Researcher: Which surface of the target does this antibody Fv cover? The target is a helix-turn-helix protein from Rhizobium sp. BK376.

Target sequence: MPPPPLLRAARAILGLTQIQLGEKSGVAHTTVRRLEQSVADVKPETAYKLVLAFSELGIEFARPAAGVGWRLSLRTDKR

Starting antibody: VH: QVQLKESGPGLVAPSQSLSITCTVSGFPLKYFAMNWVRQPPEKGLEWLGMIDKKGKTSYNSALKSRLSITKDNSKSQVFLKMNSLQTDDTARYYCAMRKSAARLSYWGQGTLVTVSA VL: NIMMTQSPSSLAVSAGEKVTMSCKSSQSLFDSKKNKNLLAWYQQKPGQSPKLLIYWASSRYSGVPDRFTGSGSGTDFTLTINSVQTEDLAVYYCHQSYSGSTFGGGTKLEIK

The two are predicted to dock like this:
Amino acid sequence: MPPPPLLRAARAILGLTQIQLGEKSGVAHTTVRRLEQSVADVKPETAYKLVLAFSELGIEFARPAAGVGWRLSLRTDKR
Amino acid sequence: QVQLKESGPGLVAPSQSLSITCTVSGFPLKYFAMNWVRQPPEKGLEWLGMIDKKGKTSYNSALKSRLSITKDNSKSQVFLKMNSLQTDDTARYYCAMRKSAARLSYWGQGTLVTVSA
Amino acid sequence: NIMMTQSPSSLAVSAGEKVTMSCKSSQSLFDSKKNKNLLAWYQQKPGQSPKLLIYWASSRYSGVPDRFTGSGSGTDFTLTINSVQTEDLAVYYCHQSYSGSTFGGGTKLEIK
């Protein structure tokens, strides 16, 4: 899972409220709020739905590798 | 990247049964509802039924007696069976992933099934 | 069973023109629990699978151009294409998911 600050940044880039992200991902907005506030135990289904929703909206996350932390990138040519 | 692909028999004789497999990739089948939709040549879309993430099914009431939808989450496959085919069952058959009510977000390319003597 | 009626069945316009098409349901599609109308619009270009354009009557799906606008509530819904492009040649279907699932008969859009 991307860390809370990166989730908040991704949502801000898209201009979405937590409620709107909840609607687009099928994750309850209270769960979105919790995950953006702290690292919590997350069911694999919830994590997948959030990452999928961000991917559909043009945001990709990359896990830490080669001394680089979590990364966020934007696709510019989708759709 | 979500992909869905239907595989079916192509040609079926009248009164026989149809079996179509939808193979999914890029998402865990167990987290989403899957729908079947058909389209006769030169005609509109007709919903056939769906299977939810828990395996509960619902069907188009006009076709319910002839339809069965099942799935195998471990193989990432959804199955459509339709009995007692007639020539007016000739159509392109699609599977589609349902993200929520009013949202069939991903569709396969469909497979043509022709019912002919 | 909820019936879905689309009109017109077909139309032809020049590129750049505004197009509206209607979808009417036999009963309200408003779900008070979700506070949403359970109505979607799909585009099917020749030889292609249907693609989602609009969900919940007015929410544009990801990647759908701004020229596509959904509106309406209850039983009366409209899809508008503000400035039609040549690639918009398609059949447009409305779809209800309030009770079971029903597609409208489609509106065929041709570009002169």

Modeller: It covers a largely helical surface where glutamates and lysines lie beside an exposed tyrosine. All structures and binding outcomes here are computed predictions, not measurements. H: and L: mark the antibody's heavy and light chains, target residues have no prefix, and numbering is sequential along each chain.

Researcher: Call the best design so far the parent sequence. What do H:F32W, H:K53R and L:W56Y do to it?

Modeller: Predicted affinity falls, so they are dropped. In the parent sequence, H:F32 rests against K49, H:K53 forms a salt bridge with E45, and L:W56 lies against E23. The mutant cannot be placed reliably, leaving the cause unclear.

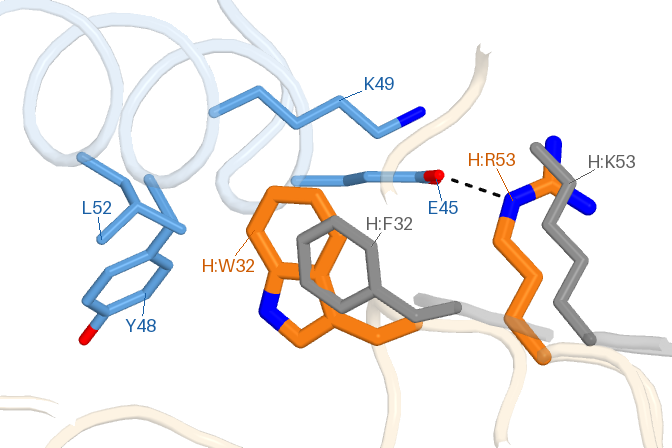
H:F32W and H:K53R near E45, Y48, K49 and L52, with old side chains gray, new ones orange and target residues blue. These views use one predicted model apiece and draw its polar contacts as dashes; the text counts only contacts that most of the models share.

Researcher: What about H:F27L, L:Y61N and L:S62R?

Modeller: Predicted affinity holds steady, and the parent sequence stays. H:L27 reaches Y48, while L:N61 gives up a faint contact with E56. L:R62 keeps serine's hydrogen bond to the E56 backbone and adds packing there, with no net benefit from the set.

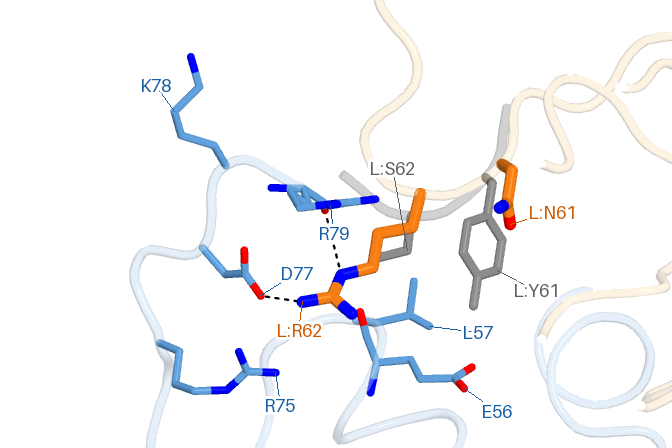
L:S62R and L:Y61N near E56, L57 and R75.

Researcher: And H:A101T with L:S62F?

Modeller: The modelled interface is about as good as before, so neither is kept. Neither side chain at H:101 engages the target steadily. In CDR-L2, L:F62 trades the backbone hydrogen bond for contact with E56, L57, G58 and K78, apparently an even exchange.

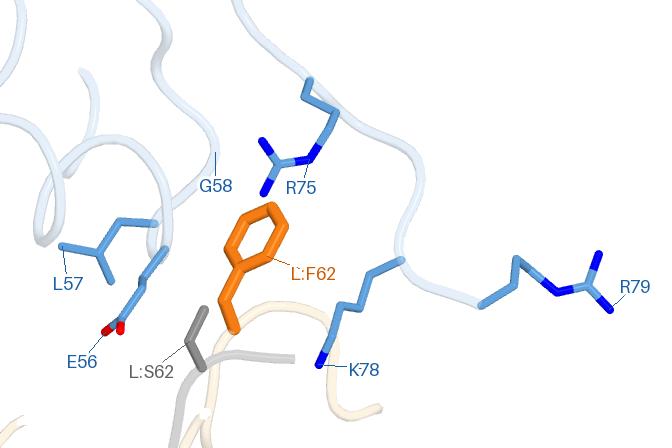
L:S62F beside E56, L57, G58 and K78.

Researcher: Suppose L:S62F comes with H:Y31F and L:S59D.

Modeller: That brings a predicted gain, and all three enter the parent sequence. L:D59 forms a salt bridge with K24, where serine had no lasting contact. H:F31 covers P44, E45 and Y48 as tyrosine did, and L:F62 swaps its predecessor's hydrogen bond for packing along E56, L57 and G58. The new charge pair is a plausible contributor, but this design does not isolate it.

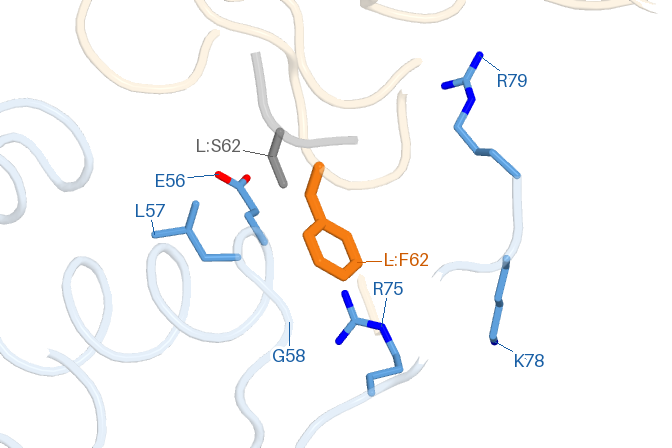
L:S62F with E56, L57 and G58.

Researcher: How do H:F32T, H:S105G and H:Y106E fare?

Modeller: Predicted binding is essentially unchanged, and none is carried forward. H:F32's contacts with K49 and L52 disappear, as do H:Y106's with L52 and E56 and H:S105's light touch on E56. H:F27 now meets L52, which may compensate in part.

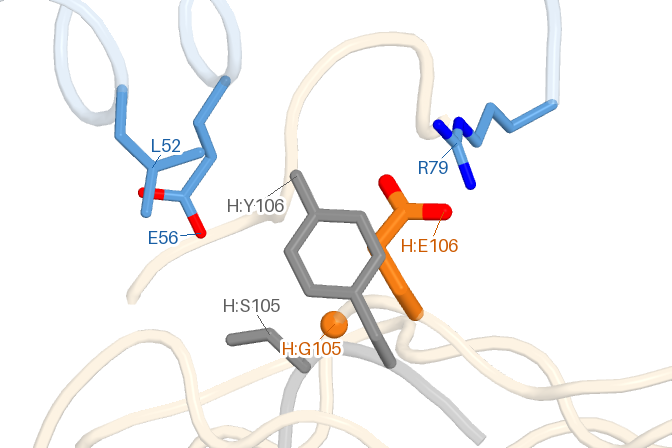
H:Y106E and H:S105G near L52, E56 and R79.

Researcher: What if H:S105G is paired with H:K53N?

Modeller: There is no clear predicted gain or loss, so the parent sequence stands. In CDR-H2, asparagine replaces the salt bridge to E45 with a hydrogen bond and removes a positive charge near K49, effects that may cancel. H:G105 loses the marginal E56 contact, while H:R103 settles against K24.

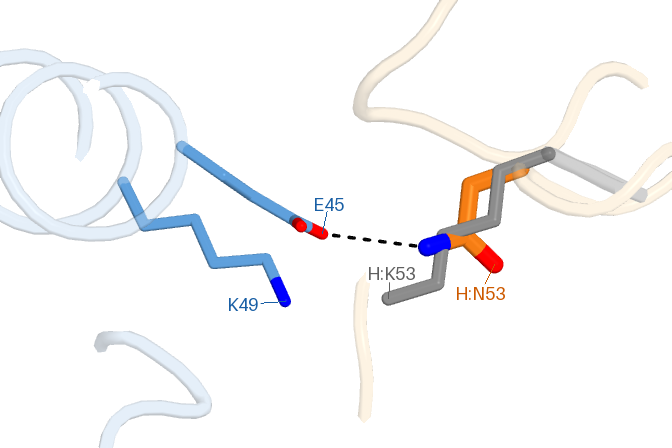
H:K53N with E45 and K49.

Researcher: What does H:K99T do alone?

Modeller: Predicted affinity rises sharply, making this the new parent sequence. The CDR-H3 lysine lay against L52 and E56 and formed a salt bridge with E56. Threonine stays against E56 and hydrogen-bonds to it. H:S100 now touches S25 and bonds to its backbone, and L:Y61 gains a hydrogen bond to E56, although L:F62 leaves that residue. A short polar side chain probably lets the surrounding loops seat better, outweighing the lost charge pair.

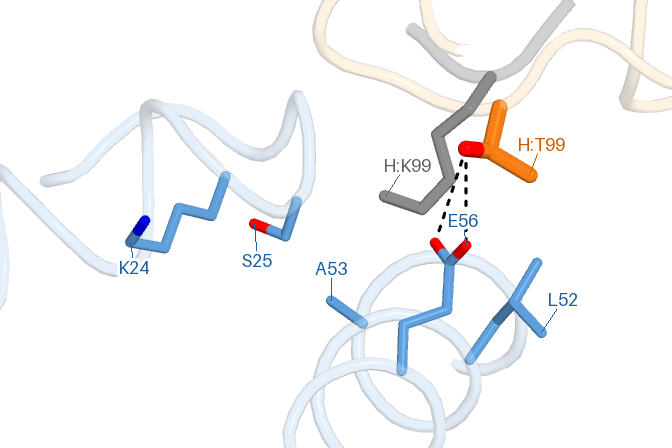
H:K99T among K24, S25, L52 and E56.

Researcher: What follows from H:F31E, H:T99K and L:Y55E?

Modeller: A large predicted loss, and they are discarded. No dependable bound arrangement emerges, so only the old contacts offer clues. The mutations remove the ring over P44, E45 and Y48, the threonine bonded to E56, and the framework tyrosine bonded to K24. Restoring lysine likely hurts, and H:E31 might repel E45.

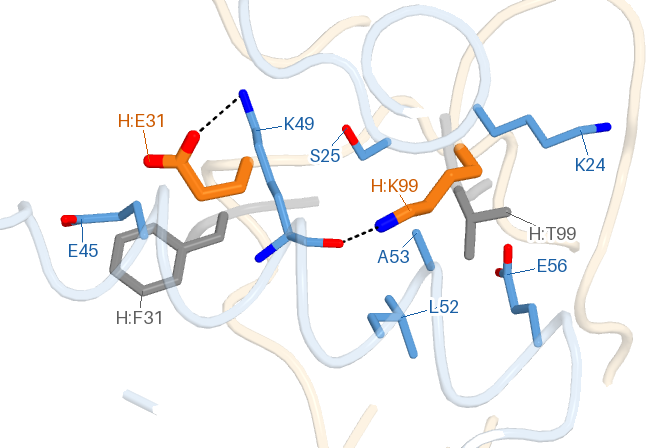
H:T99K and H:F31E near K24, E45, K49 and E56.

Researcher: And H:F31V with L:W56D?

Modeller: These are predicted to diminish binding greatly, so the parent sequence is retained. There, H:F31 spans P44, E45 and Y48, and L:W56 covers E23 and K24. The mutant's placement is uncertain, but valine offers less surface and aspartate could put negative charge beside E23. Either might be responsible.

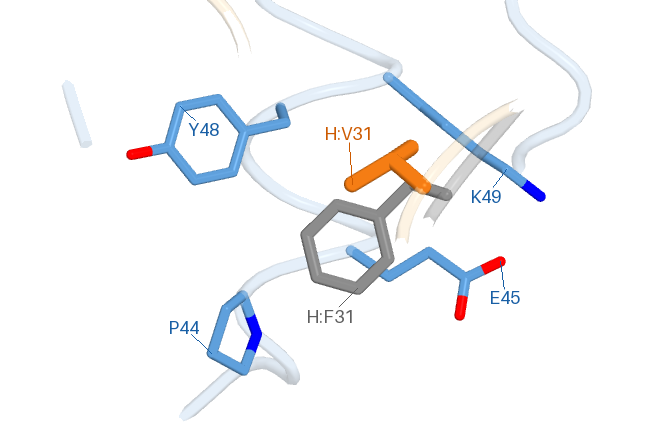
H:F31V beside P44, E45 and Y48.

Researcher: How does L:F62M compare?

Modeller: The modelled interface deteriorates, and phenylalanine stays. Methionine touches L57, G58, R75 and D77 as the ring did, and adds E56, so the local contacts do not explain the result. Elsewhere, H:R103 loses its hydrogen bond to the K24 backbone. A rigid, flat side chain may suit this patch better than a flexible one.

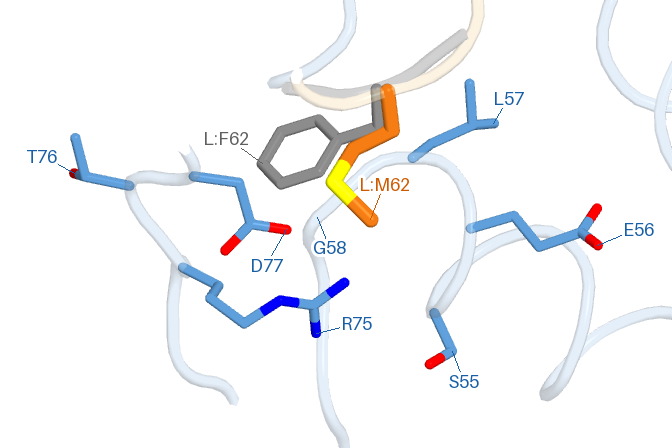
L:F62M with E56, L57, G58, R75 and D77.

Researcher: What happens with H:P28Y and L:K36Y?

Modeller: Predicted affinity falls steeply, and neither is kept. H:Y28 touches Y48 as proline did, while L:Y36 in CDR-L1 replaces a salt bridge to E23 with simple packing. H:G26 and H:F32 gain contacts with Y48, and L:F62 with E56, but H:S100 lets go of S25 and H:Y106 of L52. The lost charge pair or a loop reshaped without proline could account for it.

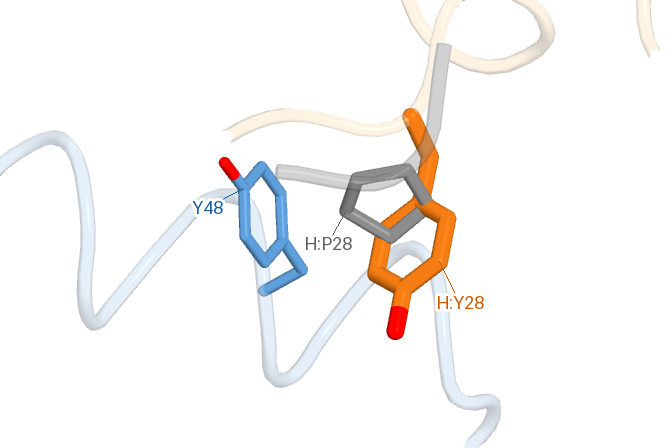
H:P28Y next to Y48.

Researcher: And L:F62L by itself?

Modeller: It gives a predicted loss, so L:F62 remains. Leucine touches E56 and G58 but misses L57, R75 and D77, and the bond from H:R103 to the K24 backbone again disappears. Together with methionine, this suggests that hydrophobicity alone cannot replace the ring.

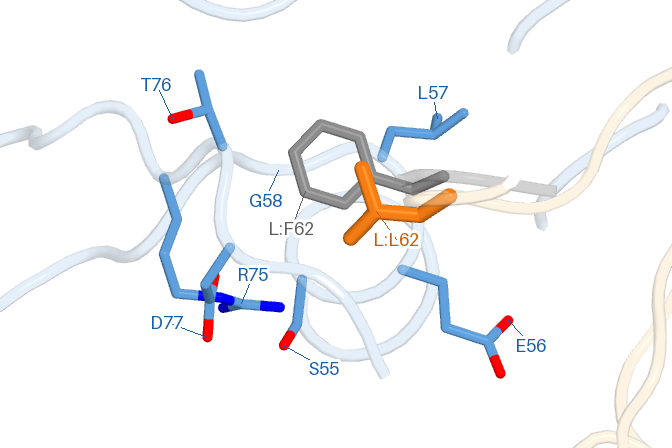
L:F62L near E56, L57, G58, R75 and D77.

Researcher: What about H:F32Y, H:R103L and L:D59S?

Modeller: The trio is predicted to diminish binding and is set aside. H:Y32 keeps L52 but loses K49. H:L103 gives up arginine's salt bridge to E56 and its bond to the K24 backbone, and L:S59 loses the salt bridge to K24. Removing complementary charges is a likely cause, though the effects cannot be separated.

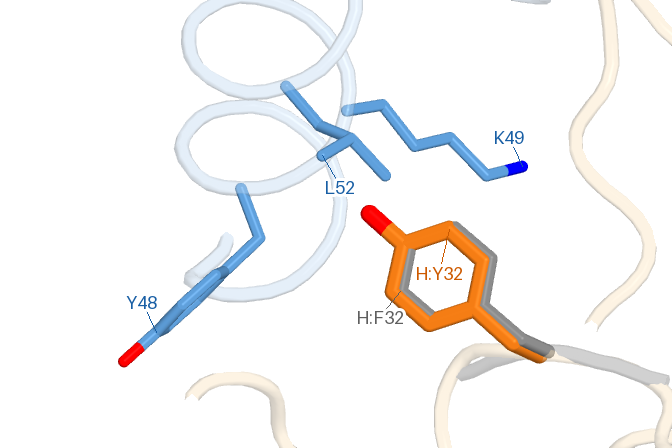
H:F32Y beside Y48, K49 and L52.

Researcher: How does the design with H:F27Y and H:F32I do?

Modeller: The modelled interface improves, and both mutations join the parent sequence. H:Y27 lies against Y48 and L52, where phenylalanine had no persistent contact, while H:I32 relinquishes K49 and L52. CDR-H1 seems to profit from shifting its packing, with credit going to the pair. H:R103 loses its K24 backbone bond here too, so that bond alone is a doubtful explanation for earlier losses.

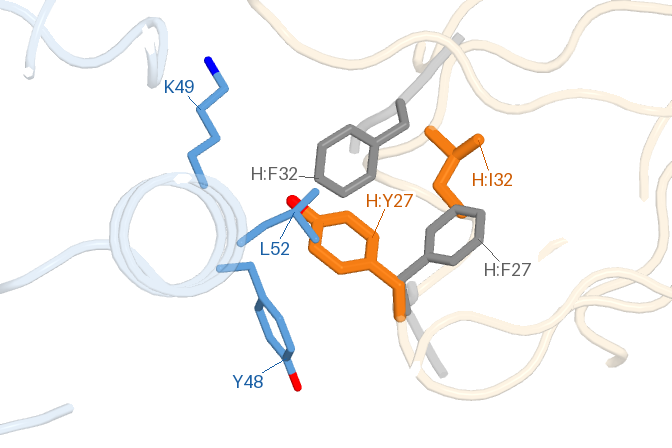
H:F27Y and H:F32I with Y48, K49 and L52.

Researcher: What is the effect of H:K30A?

Modeller: Predicted affinity stays level, and the lysine is retained. Neither side chain makes a stable contact with the target from this CDR-H1 position.

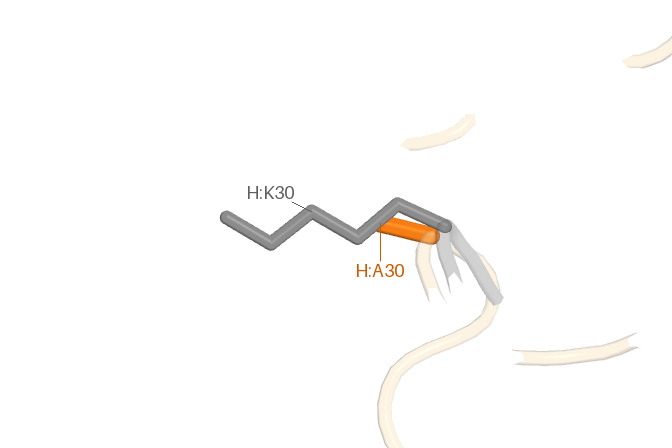
H:K30A, with no target residue close enough to draw.

Researcher: And H:D52N?

Modeller: Modelled binding is much the same, so the parent sequence is unaltered. This CDR-H2 position has no consistent target partner in either form. Elsewhere, L:K51 and L:V64 come against R79 without evident benefit.

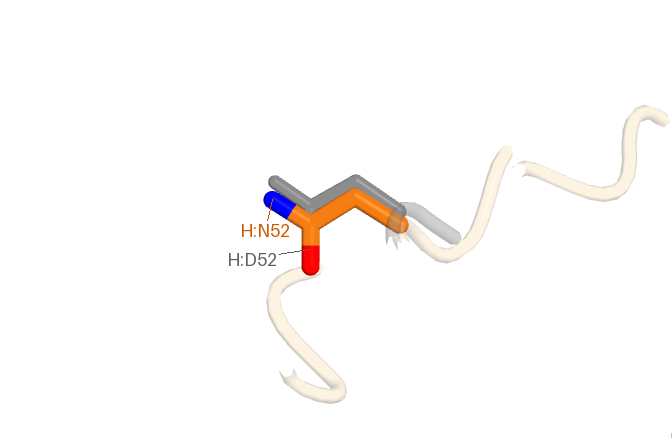
H:D52N, with no target residue within drawing range.

Researcher: What do H:Y27F, H:T99H and H:S100Y give?

Modeller: The modelled interface deteriorates severely, and none is adopted. H:F27 preserves the contacts with Y48 and L52. H:H99 leaves E56 for K49 and L52, H:Y100 touches S25 without serine's backbone hydrogen bond, and L:Y61 loses its bond to E56, although H:R103 regains the K24 backbone. The bulkier CDR-H3 residues probably disrupt the polar network, but neither is tested alone.

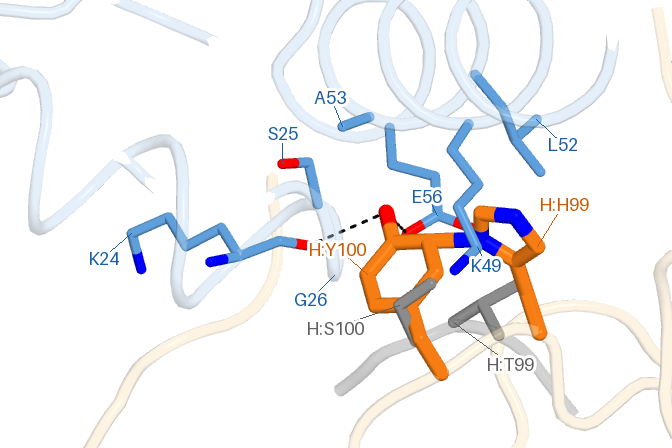
H:S100Y and H:T99H among S25, K49, L52 and E56.

Researcher: Which design is best overall?

Modeller: The one carrying H:F27Y, H:Y31F, H:F32I, H:K99T, L:S59D and L:S62F. Its predicted affinity is far above the start's, and its interface is modelled with confidence.

Final antibody: VH: QVQLKESGPGLVAPSQSLSITCTVSGYPLKFIAMNWVRQPPEKGLEWLGMIDKKGKTSYNSALKSRLSITKDNSKSQVFLKMNSLQTDDTARYYCAMRTSAARLSYWGQGTLVTVSA VL: NIMMTQSPSSLAVSAGEKVTMSCKSSQSLFDSKKNKNLLAWYQQKPGQSPKLLIYWASDRYFGVPDRFTGSGSGTDFTLTINSVQTEDLAVYYCHQSYSGSTFGGGTKLEIK

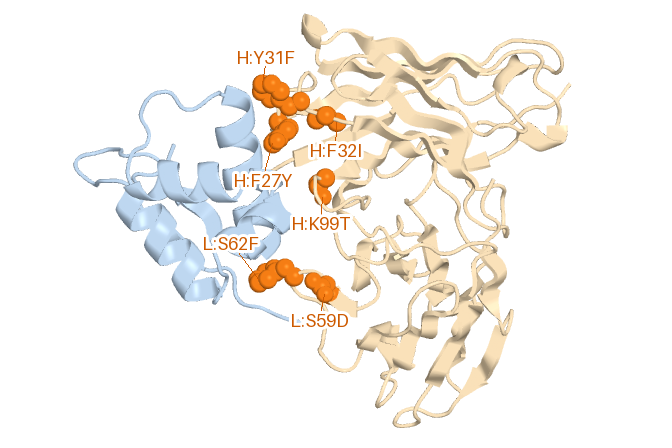
The whole final complex, with the target pale blue, the binder pale orange and side chains that differ from the start as orange spheres.

Researcher: So what does this target want from a binder?

Modeller: Most clearly, the predictions favor a short polar side chain at H:99. Threonine hydrogen-bonds to E56, joined by H:S105, L:Y61 and a salt bridge from H:R103, while H:S100 holds the S25 backbone. They favor aromatic rings around that center: H:Y27 and H:F31 alongside H:P28 at Y48, L:W56 over E23 and K24, and L:F62 across L57, G58, R75 and D77. The preferred design also matches charges, L:K36 to E23 and L:D59 to K24, though that evidence comes from combined mutations. H:K53 pairs with E45, but asparagine appears tolerated there.

The predictions argue against lysine at H:99 and methionine or leucine at L:62. Less certainly, they disfavor bulky rings at H:99 and H:100, removing the charged partners of E23 and K24, and replacing the aromatics at H:31, L:55 and L:56 with small or acidic side chains.